Scientist: The target is the anti-CBASS protein Acb1 from Rhodovulum, with this sequence: MDHTAGRCPFAAQRETHSGVHPLHLRRSILNREILRPVLRQLGLGTMPDDPHVTLAHSLAPVDWGLKVFAPDPHRIAITPQRPRFERGAAGGVDLVFGAPELEARWQALRDAGAVWDLPPFVPRVAFGPAPAELPSICFFAGPVLFGPEWRATPGCVGADAPHHPAKA

The starting minibinder has this sequence: MITEKNKKLLKKFFKEALKYFAEGLLEKKEPNGEEKLKVFFEKSVEVYKEQFGPEDKELYEDLDKIYQEMLEKYKELKKKQ

Here is the predicted structure of the unmutated complex.
Amino acid sequence: MDHTAGRCPFAAQRETHSGVHPLHLRRSILNREILRPVLRQLGLGTMPDDPHVTLAHSLAPVDWGLKVFAPDPHRIAITPQRPRFERGAAGGVDLVFGAPELEARWQALRDAGAVWDLPPFVPRVAFGPAPAELPSICFFAGPVLFGPEWRATPGCVGADAPHHPAKA
Amino acid sequence: MITEKNKKLLKKFFKEALKYFAEGLLEKKEPNGEEKLKVFFEKSVEVYKEQFGPEDKELYEDLDKIYQEMLEKYKELKKKQ
């Protein structure tokens, strides 16, 4: 029998389908190899651990029980439009692109009441710190296969939601 | 219009992206891999024509050659599976 089952933070994630919480939705890129030419163009040697796009970042809580705020369980294939590089946070670089499917999802979350606590929305994938000058042209090509949506849980470490008896 | 330097870089990066995409198809033993390679090429060209314009026939002929070479390699490697 697994004696540590009650201590796992992910158990709280599986149990919390309702309630009013901040909302952070992401889609990971499943065909990561498509990004290697981007790494080379940027002079980066390492693939990000989990390259992804963010579709919701609402510090203001939303009702996770509403259907619109439930993670979409489907994969989607996207051909990025007008791919380009923009400087990101902390000296990073973002691959930025148009994607009507992602833009529509973001808009639906906004219309249902999620706040957007980041710079103006454009689909983007963050890479780590890059040289001071960004390439003026991006040679990225798709399609990109995005996985199901998942809720990122930035603040629940160490506060196991069900607080297991073994911790006291 | 795209410069000669940028055309060379574009072809290099396209070839690399296509290679990784094809390798992924082989790894997954994709039954529709040839069709997916064709879609990859067609969608990439569509993006490049929007970004750089359609007028440079030589560029797009070179991209087609890169695609055809990879398609031949893909078919050869697929047979070995």
């Amino acid at each position: 029998m697994d004696h540590t089952a009650g201590r796992c933070p992910f158990a709280a994630q599986r149990e919390t389908h309702s309630g009013v919480h901040p909302l952070h939705l992401r889609r990971s890129i499943l065909n990561r190899e498509i990004l290697r030419p981007v790494l080379r163009q940027l002079g980066l040697g390492t693939m990000p651990d989990d390259p992804h796009v963010t579709l919701a970042h609402s510090l203001a809580p939303v009702d996770w029980g509403l259907k619109v705020f439930a993670p979409d369980p489907h994969r989607i294939a996207i051909t990025p439009q007008r791919p380009r590089f923009e400087r990101g946070a902390a000296g990073g670089v973002d691959l930025v692109f148009g994607a009507p499917e992602l833009e529509a999802r973001w808009q639906a979350l906004r219309d249902a009441g999620a706040v957007w606590d980041l710079p103006p929305f454009v689909p983007r994938v963050a890479f780590g710190p890059a040289p001071a000058e960004l390439p003026s042209i991006c040679f990225f090509a798709g399609p990109v296969l995005f996985g199901p949506e998942w809720r990122a849980t930035p603040g629940c470490v160490g506060a196991d939601a069900p607080h297991h008896p073994a911790k006291a | 219009m795209i410069t000669e330097k940028n055309k060379k870089l574009l072809k290099k990066f396209f070839k690399e992206a296509l290679k990784y995409f094809a390798e992924g198809l082989l790894e997954k033993k994709e039954p529709n891999g040839e069709e997916k390679l064709k879609v990859f090429f067609e969608k990439s060209v569509e993006v490049y024509k929007e970004q750089f314009g359609p007028e440079d026939k030589e560029l797009y002929e070179d991209l087609d050659k890169i695609y055809q070479e990879m398609l031949e390699k893909y078919k050869e490697l697929k047979k070995k599976q």

All structures and binding effects here are computed, and only experiments could confirm them.

The first step changes the binder's F to V at position 13, F to Y at position 21 and F to M at position 40. What happens?

Colleague: The variant ranks lower than the start. Helix 1 loses an aromatic ring and gains a hydroxyl, while helix 2 trades a ring for a flexible chain. Neither design has a reliable placement on the target, so contacts cannot explain the result.

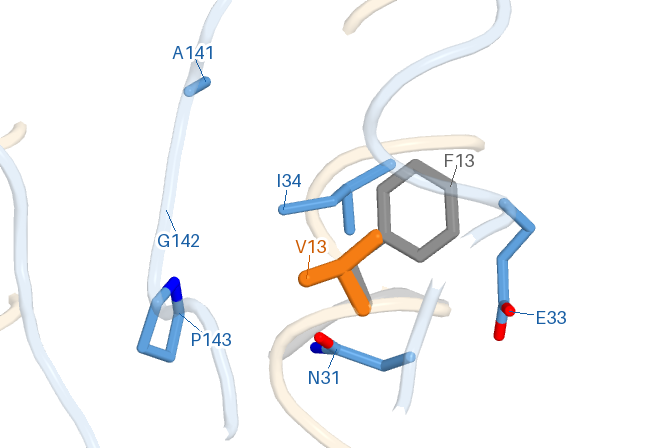
F to V at position 13, with the old binder overlaid on the new pose, shows the old side chain in gray, the new in orange and target residues including I34 and P143 in blue. Throughout, dashed lines are the polar contacts of just the one model drawn; the description keeps to bonds found in a majority of the models.

Scientist: What about N to S at position 6, F to D at position 13 and Y to S at position 20?

Colleague: That comes out behind in the prediction. All three side chains in helix 1 shrink, and position 13 becomes negatively charged. The placement remains uncertain, and no single substitution can take the blame.

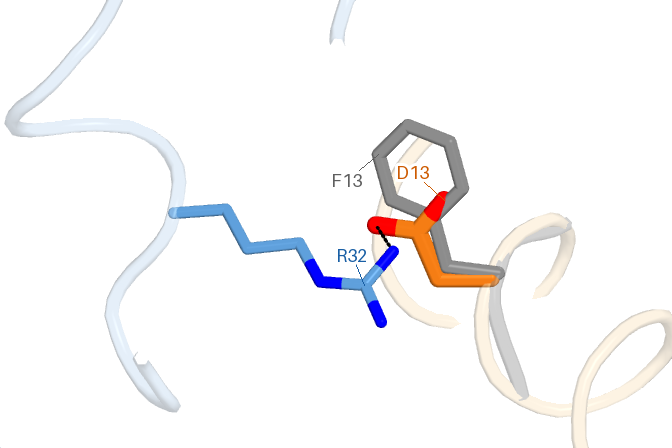
F to D at position 13 is shown with target R32, the old binder overlaid on the new pose.

Scientist: And F to R at position 13 alone?

Colleague: Predicted affinity falls. A long, positively charged side chain replaces a hydrophobic ring, but there is no dependable model of what either touches.

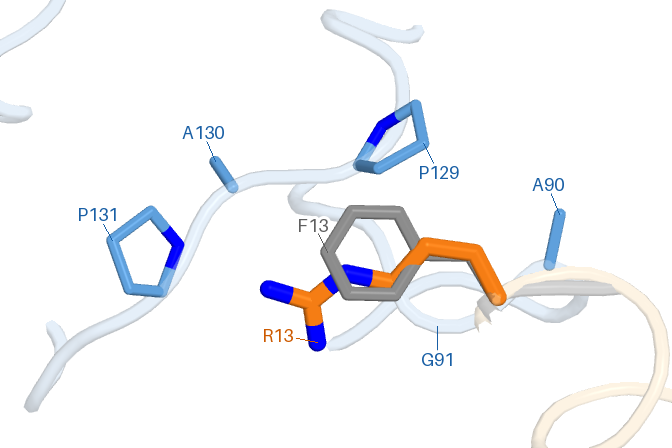
F to R at position 13 is shown with target A90, G91 and P129 to P131, the old binder overlaid on the new pose.

Scientist: How about Y to N at position 20, F to D at position 40 and E to D at position 50?

Colleague: Together they are computed to be unfavorable. Two aromatic residues become small and polar, and an acidic side chain in helix 2 shortens. Losing hydrophobic surface may matter, though the binding geometry is too uncertain to say.

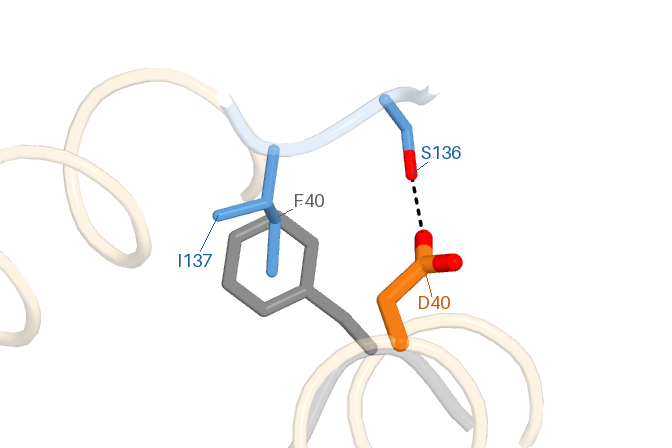
F to D at position 40 is shown with target S136 and I137, the old binder overlaid on the new pose.

Scientist: What does F to I at position 13 do?

Colleague: It ranks lower, so the start remains the parent sequence. Isoleucine is hydrophobic but branched, which suggests that hydrophobicity alone cannot replace phenylalanine's broad, flat ring. No trustworthy pose is available to check that.

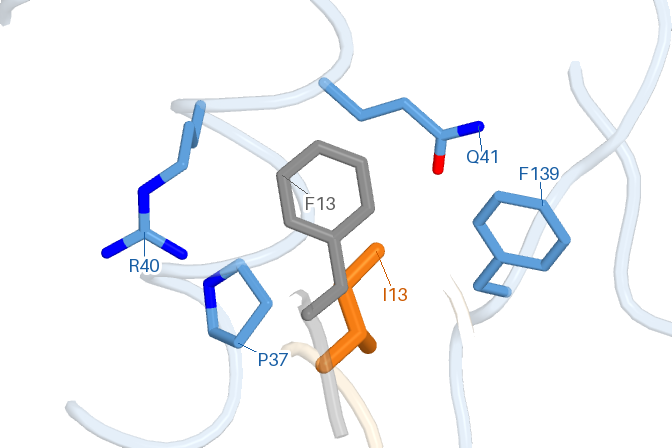
F to I at position 13 is shown with target P37, R40, Q41 and F139.

Scientist: And Q to R at position 51?

Colleague: That is predicted to bind far better, and it becomes the parent sequence. The previously uncertain complex now has a well-defined pose, with R51 in binder helix 2 hydrogen bonding to the backbone of target loop residues P83 and C138. Arginine reaches farther than glutamine and offers more hydrogen bond donors, which probably suits the carbonyl oxygens of these loops.

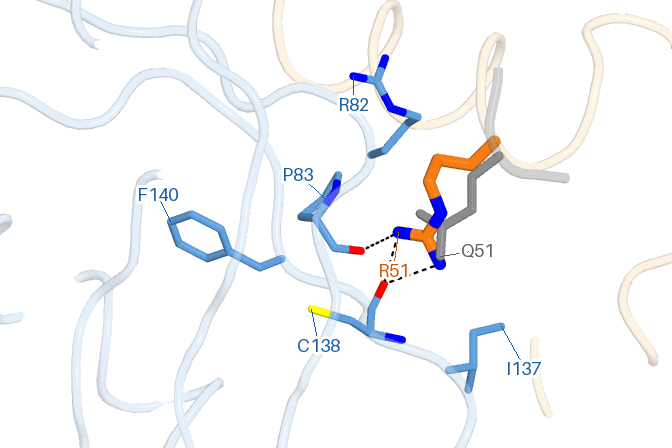
Q to R at position 51 is shown with target R82, P83, I137, C138 and F140.

Scientist: With R51 in place, what comes of F to M at position 40?

Colleague: Predicted affinity falls sharply. Binder F40 rests against target G142 and P143, whereas methionine meets target A77 and P143, and the binder sits differently. A flat ring can lie closely against glycine and proline, so it may hold an orientation that a flexible chain cannot.

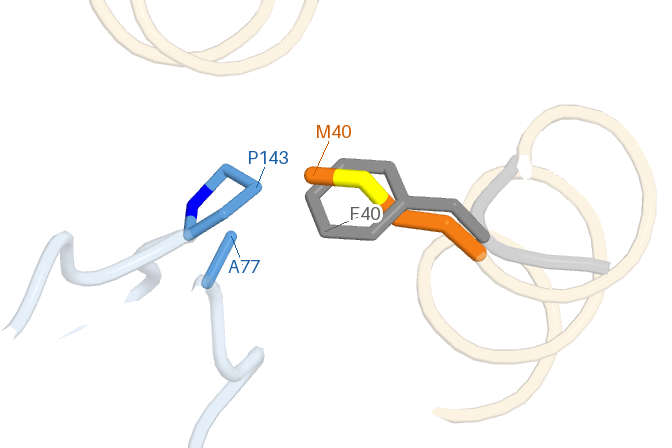
F to M at position 40 is shown with target A77 and P143, the old binder overlaid on the new pose.

Scientist: What about K to E at position 43?

Colleague: It comes out behind in the prediction. Lysine in helix 2 lies against target P143, while glutamate reverses the charge and instead touches and hydrogen bonds to target T79. In this background, the new bond apparently does not repay what is lost.

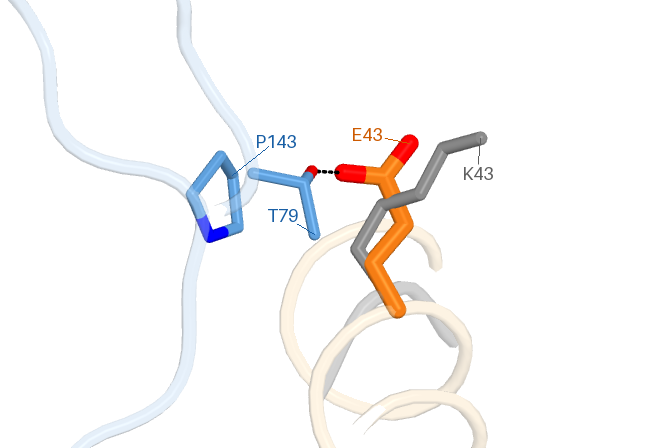
K to E at position 43 is shown with target T79 and P143.

Scientist: And V to N at position 47?

Colleague: That ranks far lower. Valine in helix 2 makes nonpolar contact with target P83 and A141, and with asparagine the binder no longer has a reliable placement. Burying an amide is costly unless it finds hydrogen bond partners, which may be the difficulty in this sequence.

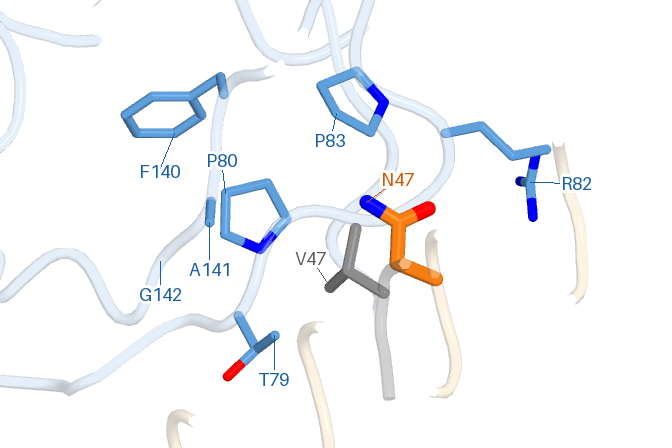
V to N at position 47 is shown with target T79, P80, P83 and A141.

Scientist: How does E to Y at position 16 fare?

Colleague: It is predicted to bind worse. E16 in binder helix 1 touches target P37 and forms a salt bridge with target R40. Tyrosine lies against that arginine and hydrogen bonds to it, but lacks the complementary charge. Binder F13 gains target Q41, while binder Y20, F21 and F40 lose target E33, I34 and G142, respectively. The charge pair may therefore help seat the wider interface.

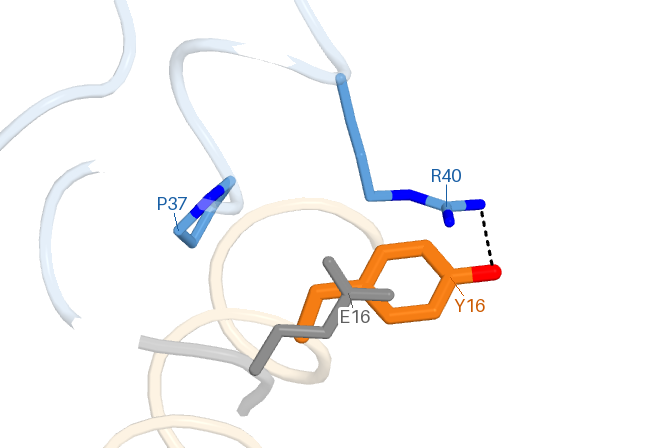
E to Y at position 16 is shown with target P37 and R40.

Scientist: What about V to L at position 47?

Colleague: It is computed to be strongly unfavorable. Leucine touches target P83 and A141 just as valine does, while binder K43 loses target P143. The longer side chain might fit less comfortably, but the contacts do not explain so large a drop.

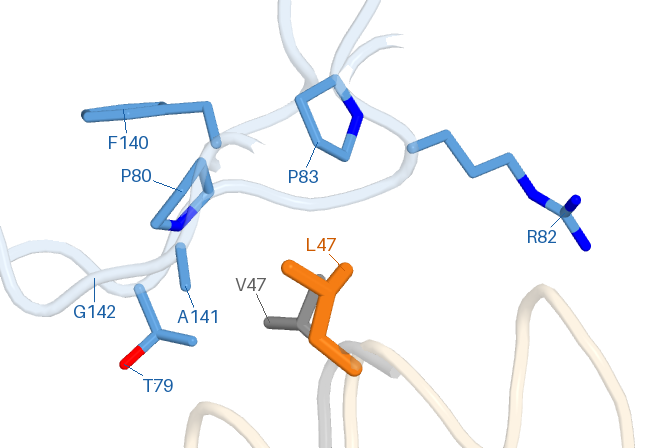
V to L at position 47 is shown with target T79, P80, P83 and A141.

Scientist: Suppose a step combines F to M at position 40, K to E at position 43 and V to N at position 47?

Colleague: The combination comes out far behind in the prediction. In the parent sequence, this face of helix 2 covers target P83 and A141 to P143. With all three replaced, no dependable pose remains, so their contributions cannot be separated.

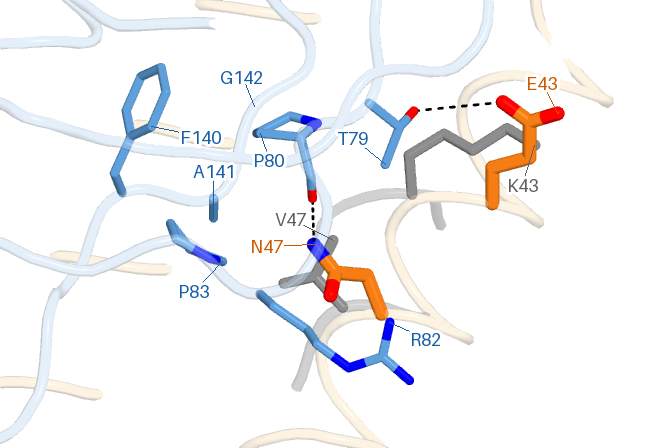
V to N at position 47 and K to E at position 43 are shown with target T79, P80, P83 and A141.

Scientist: And A to M at position 17, K to E at position 43 and V to N at position 47?

Colleague: Predicted affinity rises, and all three join R51 in the parent sequence. In helix 1, alanine only grazes target I34 and P37, whereas methionine reaches target F140. Binder E43 keeps lysine's contact with target P143 and adds a hydrogen bond to target T79. Where valine touches target P83 and A141, asparagine fits against target T79 and A141 and hydrogen bonds to the backbone of P80 and A141.

The substitutions at 43 and 47 each rank lower alone, so context seems to matter. M17 and the retained F40 may position the helices so that these polar groups find partners, but no variant isolates M17.

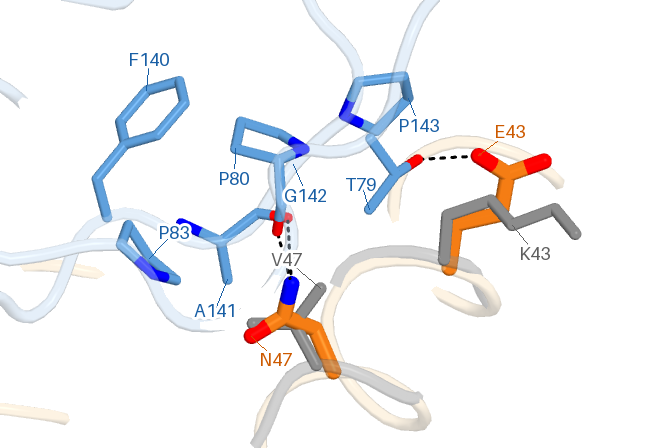
V to N at position 47 and K to E at position 43 are shown with target T79, P80, A141 and P143.

Scientist: From there, what does N to I at position 47 do?

Colleague: It ranks lower. Isoleucine contacts target T79, P80, P83 and A141, but its side chain cannot make asparagine's hydrogen bonds. Binder R51 also stops resting on target P83 and moves a backbone hydrogen bond from target F140 to P83. Although binder F13 gains target Q41 and binder M17 gains target A141, the extra packing seems worth less than a well-paired amide.

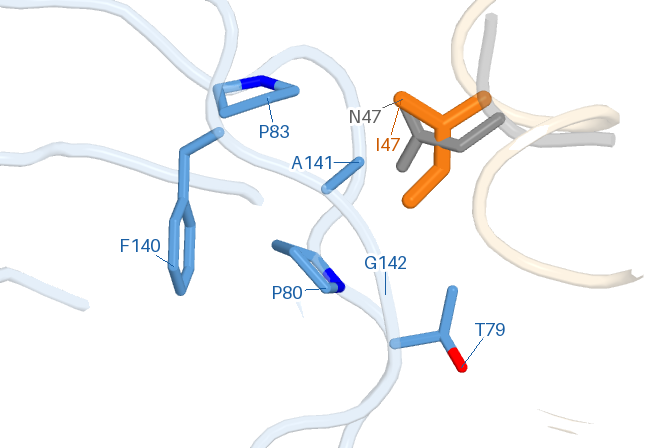
N to I at position 47 is shown with target T79, P80, P83 and A141.

Scientist: How about M to A at position 17, F to M at position 40 and E to F at position 43?

Colleague: That is predicted to bind far worse. Alanine gives up target F140 and only brushes P37, methionine keeps target P143 but loses G142, and phenylalanine scarcely reaches target T79, where glutamate makes a hydrogen bond. Binder N6 gains target I137, but binder Y20 loses target I34, and binder N47 loses its bond to the target's A141 backbone. Both helices lose contacts, so the cost may be shared.

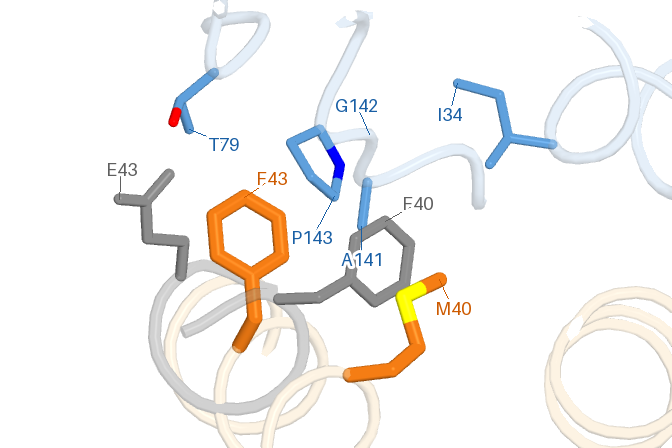
F to M at position 40 and E to F at position 43 are shown with target T79, G142 and P143.

Scientist: And E to L at position 43, S to M at position 44 and E to P at position 50?

Colleague: Predicted affinity falls steeply. Leucine loses glutamate's contact with target P143 and its hydrogen bond to T79, which it only skims. Methionine touches target A141 as serine does, but needs more room. Position 50 has no consistent target contact either way, although proline could distort helix 2. The binder shifts: its F13 and M17 gain target A141 and its Y20 hydrogen bonds to target N31, while its N6, F13 and E16 lose target F139, V38 and P37, respectively. Any of the substitutions could contribute.

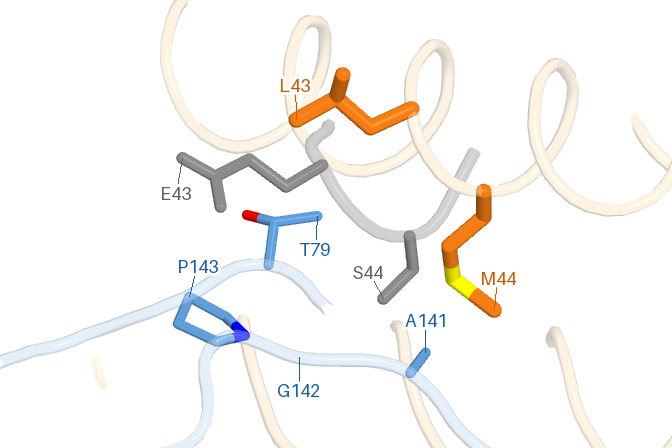
S to M at position 44 and E to L at position 43 are shown with target T79 and A141 to P143.

Scientist: Which design ranks highest overall?

Colleague: The one carrying M17, E43, N47 and R51, which is predicted to bind far better than the start: MITEKNKKLLKKFFKEMLKYFAEGLLEKKEPNGEEKLKVFFEESVENYKERFGPEDKELYEDLDKIYQEMLEKYKELKKKQ

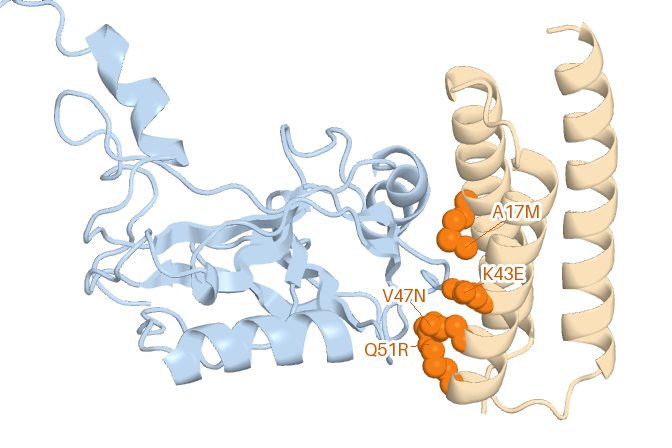
The whole final complex shows the target in pale blue, the binder in pale orange and side chains that differ from the start as orange spheres.

Scientist: So what does this target want from a binder?

Colleague: The predictions favor hydrophobic packing combined with hydrogen bonds to the target's loop backbone. On binder helix 1, L9, L10 and F13 gather around target F139, a long nonpolar residue at 17 reaches target F140, and aromatics at 20 and 21 cover target I34. Phenylalanine is preferred at 13, though its alternatives come only from uncertain poses, and an acidic residue at 16 complements target R40.

On binder helix 2, they favor a flat ring at 40 against target G142 and P143, and arginine at 51 for backbone hydrogen bonds, the clearest single gain. Glutamate at 43 and asparagine at 47 are favored as a set with M17 while F40 stays. The predictions argue against methionine at 40, leucine at 47, tyrosine at 16, or introducing E43 or N47 alone. Hydrophobic residues at 43, extra bulk at 44 and proline at 50 also look unfavorable, though that evidence comes only from combined substitutions.